Substitutions in a minibinder designed against PurS

The target is the bacterial phosphoribosylformylglycinamidine synthase subunit PurS.

Target sequence: MRFDVQVETRPRAGIADPEGSTIERSLPALGFEGIQDVRVGKSFRFHVEAPDEAAAHALVEDVCARFLTNPVIEDSSITVTEASTV

Starting binder sequence: MSKAEILKLLFNSQLDEMVYLAEESDISDEEFLEKLEKYKRIKFDTVADILGGEAEETYRDMDRDLEKGRRRFLASR

A model of the two together, with the target as the first chain:
């Protein structure tokens, strides 16, 4: 079965977010008020072939932990949805 | 590129990012060294699983990169 996957990452607590901080500090000067807590992360989107959703999720967790992310500095969220065959 | 070359490039890129973000963070030298050791364990386990018994040169290269990252962080303090 084919699954649609999205992985989103964000900095873990205590890890700096220099891009987010720069954007947040810059926004008032650009005319945007009331925006706080800007955080920048990564988004990975791909497909996996697996026998079921549990197998797909396990494969994606492993790929994230080993290759796609650095879990020492990042938190991640995984979304797995069964895809239509094309 | 070989599997070993791919892994070294990817993991060195992740290491550089970790060091950069750590330099910008309010973490102690001890906290950074703990994070660096956890990173080493995760990535060396991955290398062992993918390359098997022919990983010795790759471990040496990765240790060299880890030492470079450690020195960079400590010098930034």
């Amino acid at each position: 079965m084919r699954f649609d996957v999205q992985v989103e990452t964000r900095p873990r607590a205590g890890i700096a977010d220099p891009e987010g901080s720069t954007i947040e500090r810059s926004l008032p000067a650009l005319g945007f008020e009331g925006i706080q807590d800007v955080r920048v992360g990564k988004s990975f989107r791909f497909h996996v072939e697996a026998p079921d959703e549990a197998a797909a999720h396990a494969l994606v967790e492993d790929v994230c932990a080993r290759f796609l992310t650095n879990p020492v500095i990042e938190d991640s969220s995984i979304t797995v949805t069964e895809a239509s065959t094309v | 590129m070989s599997k070993a070359e791919i892994l070294k490039l990817l993991f060195n890129s992740q290491l550089d990012e970790m060091v950069y973000l750590a330099e910008e963070s309010d973490i102690s030298d001890e906290e950074f060294l703990e994070k660096l050791e956890k990173y080493k364990r995760i990535k060396f386990d991955t290398v062992a699983d993918i390359l098997g018994g022919e990983a010795e040169e790759t471990y040496r290269d990765m240790d060299r990169d880890l030492e470079k990252g450690r020195r960079r962080f400590l010098a930034s303090r």

All structures and outcomes here come from computational prediction, not measurement, and real binding may differ.

The starting design serves as the first reference. The first variant has asparagine in place of Tyr20 and arginine in place of Glu24, both in the binder's first helix, where the original residues rest against the target's Pro18. The pair is expected to hurt, and the reference stands. Asn20 makes no lasting contact, and Arg24 only grazes the target's Ala16 and Pro18, although binder Ser25 gains contact with target Ile15. Uncovering the nonpolar proline ring is a likely cost, but it cannot be assigned to either substitution alone.

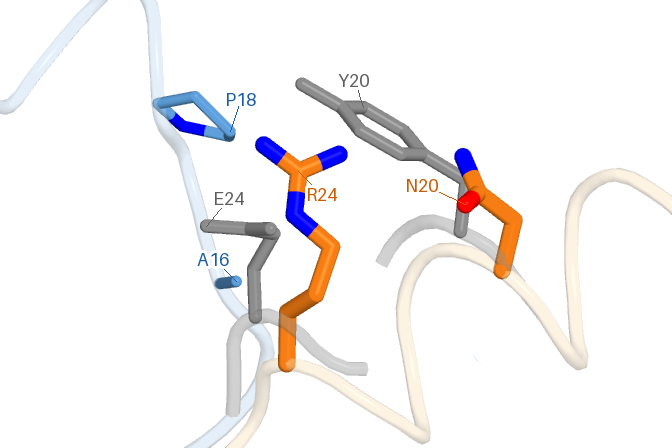
Arginine in place of Glu24 and asparagine in place of Tyr20 near target Ala16 and Pro18, with old side chains in gray, new ones in orange and target residues in blue. Each close-up shows one of several predicted models, with close polar atoms joined by dashes; some don't hold up in repeat predictions, and the text doesn't count them.

The next variant has alanine in place of Leu9, phenylalanine in place of Ile42 and glutamate in place of Asp63, one in each binder helix. Only Ile42 reaches the target, brushing Ala65, Pro71 and Val72. This combination is expected to hurt and is not kept. Phe42 settles against target Pro71, while the other two positions stay out of contact. The contacts do not explain the loss, which might arise within the binder's own fold.

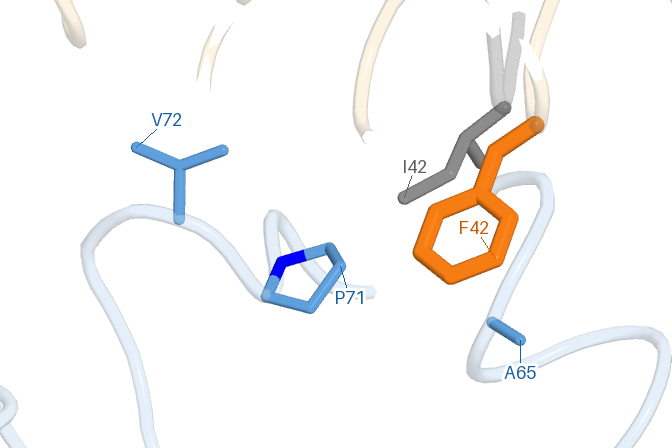
Phenylalanine in place of Ile42, with target Ala65, Pro71 and Val72.

Another variant combines glutamate in place of Lys38, phenylalanine in place of Tyr39 and isoleucine in place of Met62. In the second helix, Lys38 lies against target Val72 and Tyr39 against target Asn70, while Met62, in the third, is off the interface. Together they are expected to help, and the variant becomes the reference. Glu38 and Phe39 keep the same partners, Ile62 remains out of contact, and binder Leu10 loosens from target Phe67. A negative charge may be more welcome near target Arg12, or the ring at 39 may fit better without its hydroxyl, but neither effect is isolated.

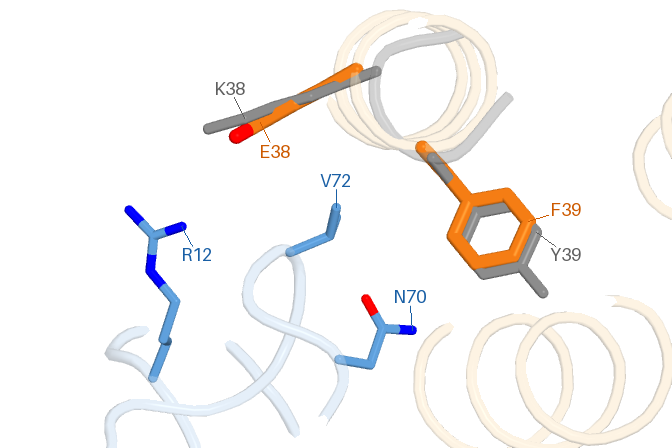
Phenylalanine in place of Tyr39 and glutamate in place of Lys38, with target Arg12, Asn70 and Val72.

Methionine is then tried in place of the new Glu38, which touches target Val72. Little difference is expected, so glutamate stays. Met38 meets the same valine, and binder Leu10 regains target Phe67. Both side chains offer a flexible stretch of carbon atoms, which suggests that this contact does not depend on a negative charge.

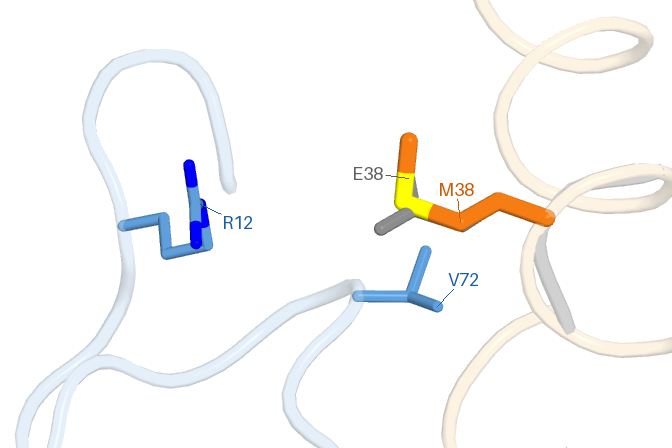
Methionine in place of Glu38, with target Arg12 and Val72.

A further variant has tryptophan in place of Glu38 and asparagine in place of Phe39, the residues facing target Val72 and Asn70, respectively. It is expected to hurt greatly and is set aside. Trp38 shifts to target Pro71 and Asn39 to Val72. Binder Gln14 loses its hydrogen bond to the backbone of target Thr69, and binder Glu24 and Lys35 leave target Pro18 and Ile15. New contacts from binder Leu10, Met18 and Leu21 do not compensate. Adding a bulky ring while removing its neighbor probably changes how the binder sits.

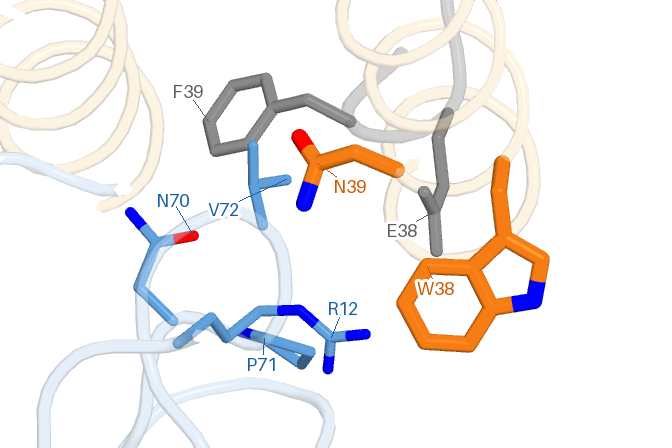
Asparagine in place of Phe39 and tryptophan in place of Glu38, with target Arg12, Asn70, Pro71 and Val72.

Next comes alanine in place of Leu21, a first-helix residue nestled against the target's Ile15 and Pro18. The substitution is expected to hurt, and leucine is retained. Ala21 only skims target Ile15, Ala16 and Ile73. Since alanine suits a helix well, the likely cause is that its methyl group is too short to cover this hydrophobic patch.

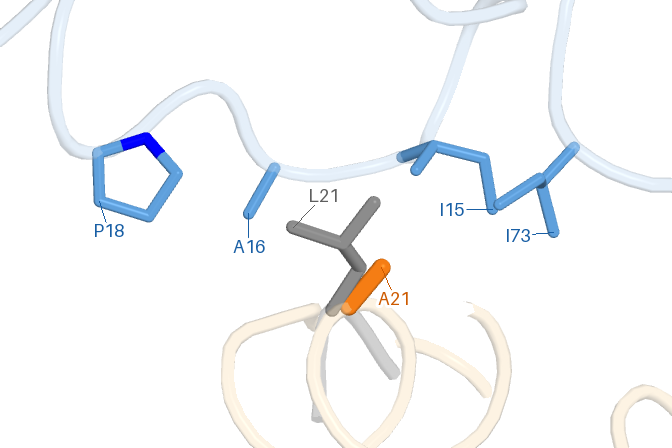
Alanine in place of Leu21, with target Ile15, Ala16, Pro18 and Ile73.

Earlier in the same helix, arginine is put in place of Leu10, which has only slight contact with target Phe67. This is expected to help, and Arg10 enters the reference. It lies along Phe67 and hydrogen-bonds to the backbone of target Phe67 and Leu68. Binder Ile6 gains contact with Phe67 and binder Gln14 with target Asn70, while binder Phe11 loses Phe67 and binder Ser25 and Lys43 lose their bonds to the target backbone. Arginine probably suits the site because its long stem can cover the ring while its tip donates hydrogen bonds to carbonyls exposed at the end of a target helix.

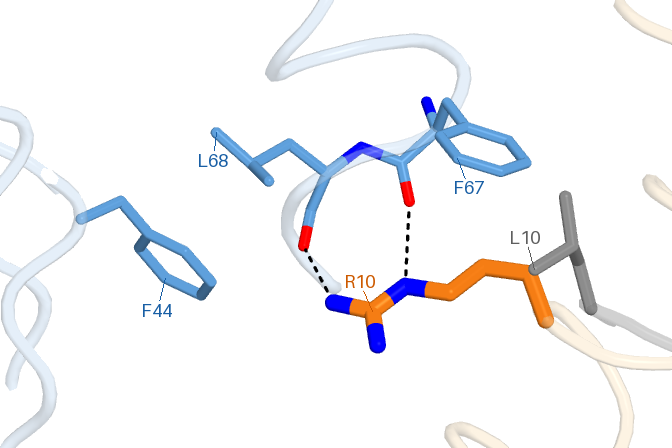
Arginine in place of Leu10, with target Phe44, Phe67 and Leu68.

In the second helix, isoleucine is tried in place of Lys35, which touches target Ile15 and Val72. The expected effect is neutral, leaving the reference unchanged. Ile35 keeps Val72 but not Ile15, and binder Ser25 recovers its hydrogen bond to the backbone of target Ala16. Lysine's long stem may already supply the nonpolar surface needed here.

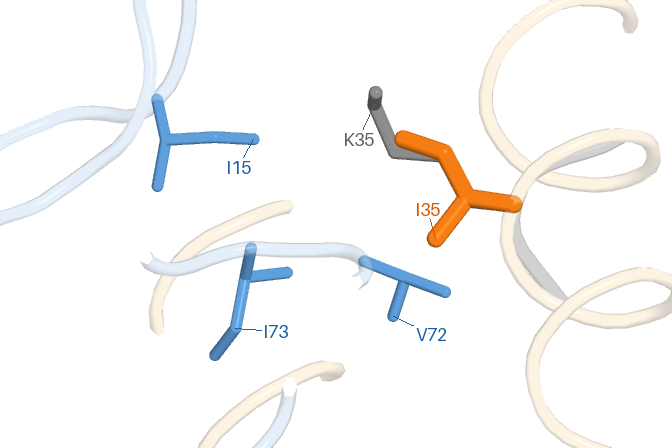
Isoleucine in place of Lys35, with target Ile15, Val72 and Ile73.

The following variant has asparagine in place of Gln14 and arginine in place of Glu38. Gln14 hydrogen-bonds to the backbone of target Phe67 and Thr69 and touches Asn70, while Glu38 meets target Val72. No clear change is expected, and neither substitution is adopted. The shorter Asn14 keeps Asn70 but loses the hydrogen bonds, and Arg38 holds Val72 while coming near the similarly charged target Arg12. Binder Ser25 regains its bond, whereas binder Glu17 and Phe39 lose target Ile73 and Val72. The contacts alone do not explain why these losses cost so little.

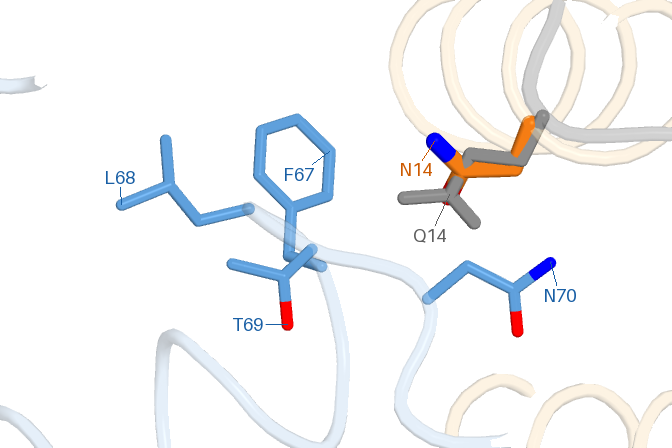
Asparagine in place of Gln14, with target Phe67, Leu68, Thr69 and Asn70.

Lysine in place of Asp16, in the first helix, is paired with phenylalanine in place of Leu74, in the third. Neither original residue has a lasting contact with the target. The pair is expected to help, and both are carried forward. The new residues also stay off the interface, but binder Phe11 returns to target Phe67, and binder Ser25 and Lys43 hydrogen-bond to the backbone of target Ala16 and Thr69, respectively. The benefit is presumably indirect, perhaps through a steadier binder fold, as lysine generally favors a helix more than aspartate does. The share of each substitution is unknown.

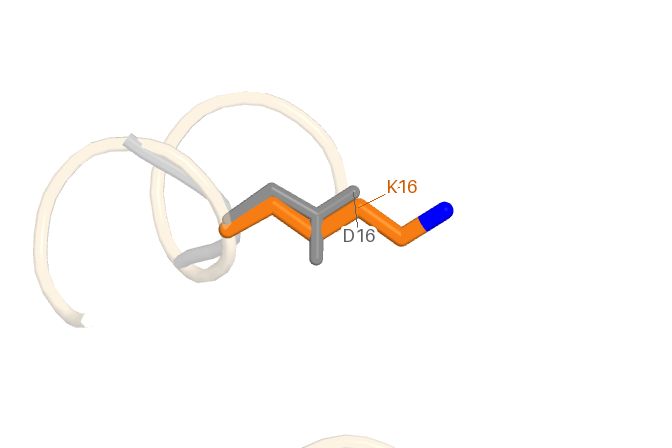
Lysine in place of Asp16, with no target residue close enough to be drawn.

Another variant carries methionine in place of Gln14 and glutamine in place of Ile27. Gln14 bonds to the backbone of target Phe67 and Thr69, and Ile27, in the loop after the first helix, grazes target Gly14. These substitutions are expected to hurt and are dropped. Met14 rests on target Thr69 and Asn70 without hydrogen bonds, Gln27 is out of contact, and the contacts just gained by binder Phe11, Ser25 and Lys43 disappear. Because the Asn14 variant gives up the same Gln14 bonds at little cost, their loss is probably not the whole reason; burying polar backbone under methionine or disturbing the loop may contribute.

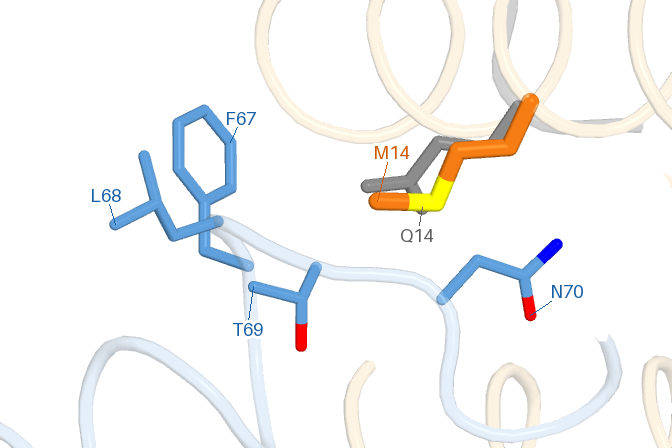
Methionine in place of Gln14, with target Phe67, Leu68, Thr69 and Asn70.

Leucine in place of Glu24 is next combined with glutamate in place of Lys35. Glu24 touches target Pro18, and Lys35 spans target Ile15 and Val72. The variant is expected to hurt, so the reference holds. Leu24 keeps Pro18, while Glu35 keeps only Val72. Ile35 also lacks the Ile15 contact without penalty, so a negative charge beside a nonpolar patch, or the change at 24, is the more plausible cause.

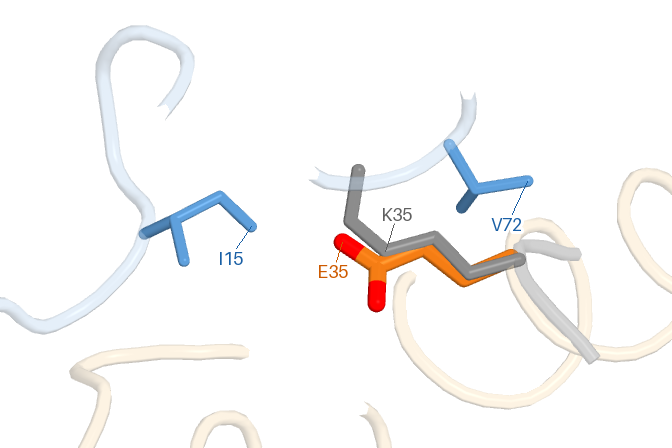
Glutamate in place of Lys35, with target Ile15 and Val72.

A triple variant has leucine in place of Ser25, aspartate in place of Lys43 and glutamine in place of Thr46. The original residues hydrogen-bond to the target backbone at Ala16, Thr69 and Arg66, respectively. It is expected to hurt severely and is discarded. The prediction finds no reliable placement for the binder, so new contacts cannot be described. Leucine has no hydroxyl and aspartate cannot donate a hydrogen bond as lysine does, so several polar anchors may fail at once.

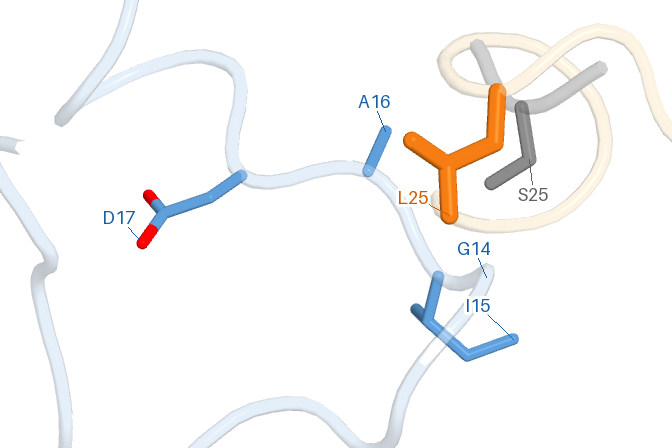
Leucine in place of Ser25, laid onto the reference pose, with target Gly14, Ile15, Ala16 and Asp17.

Glutamine in place of Glu17, valine in place of Leu21 and isoleucine in place of Phe39 are then tried together. Glu17 forms a salt bridge with target Lys42 and lies near Ile73 and Glu74, Leu21 covers target Ile15 and Pro18, and Phe39 meets target Asn70. The set is expected to hurt substantially and is not kept. Gln17 retains Ile73 and avoids the like charge of Glu74, but forfeits the salt bridge. Val21 trades Pro18 for Ile73, Ile39 contacts Val72 instead of Asn70, and binder Lys43 and Thr46 lose their hydrogen bonds. The shortened side chain at 21 echoes the alanine result, though any of the three could be responsible.

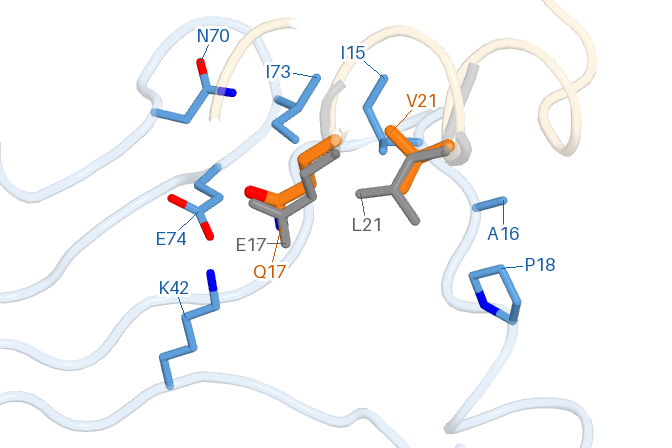
Valine in place of Leu21 and glutamine in place of Glu17, with target Ile15, Pro18, Lys42, Ile73 and Glu74.

Leucine is tried in place of Lys35, the neighbor of target Ile15 and Val72. It is expected to make little difference, and lysine remains. Leu35 touches only Val72, and binder Lys43 and Thr46 lose their bonds to the target backbone. As with isoleucine, added hydrophobicity seems to bring no net benefit.

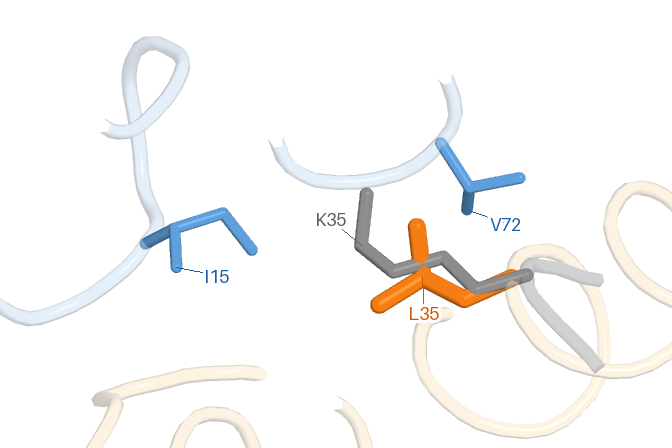
Leucine in place of Lys35, with target Ile15 and Val72.

Isoleucine is put in place of Ser25, the loop residue that hydrogen-bonds to the backbone of target Ala16. This is expected to hurt, and serine is kept. Ile25 presses against target Ala16 and Pro18, and binder Glu38 gains a salt bridge to target Arg12, but binder Glu17, Tyr20 and Leu21 lose target Ile73, Pro18 and Ile15, respectively. The Arg10 variant improves even without the serine's bond, so bulk that pushes the first helix away is a likely part of the cost.

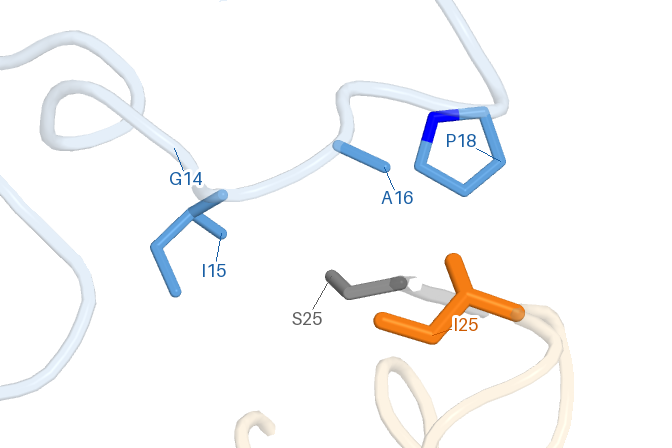
Isoleucine in place of Ser25, with target Gly14, Ile15, Ala16 and Pro18.

The best design overall is the last reference, which carries Arg10, Lys16, Glu38, Phe39, Ile62 and Phe74. It is predicted to bind far better than the starting design, and its interface is modelled with confidence.

Final binder sequence: MSKAEILKLRFNSQLKEMVYLAEESDISDEEFLEKLEEFKRIKFDTVADILGGEAEETYRDIDRDLEKGRRRFFASR

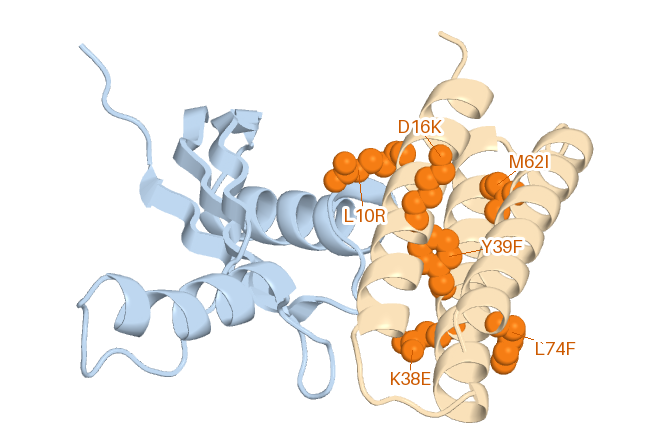
The final complex, with the target in pale blue, the binder in pale orange and side chains that differ from the start as orange spheres.

The predictions favor a binder that covers the target's nonpolar patches and meets the backbone beside them with hydrogen-bond donors. Target Phe67 is surrounded by binder Ile6, Leu7, Phe11 and Arg10, whose combination of a long stem and a donor tip gives the clearest single gain. Target Ile15 and Pro18 favor a full-sized hydrophobic residue such as leucine at 21, flanked by Tyr20 and Glu24, with a small polar serine at 25. Binder Met18 covers target Val72 and Ile73, and an aromatic ring at 39 faces target Asn70. Binder Gln14, Lys43 and Thr46 bond to the target backbone, while binder Glu17 and Asp49 pair with target Lys42 and Arg66, although none of these is tested alone. Positions 35 and 38 accept several charged or aliphatic side chains, and positions off the interface may matter too. The predictions disfavor shrinking Leu21, adding bulk at 25 and uncovering target Pro18. They also warn, less specifically, against combinations that remove the ring at 39, put glutamate at 35 or replace several polar anchors at once.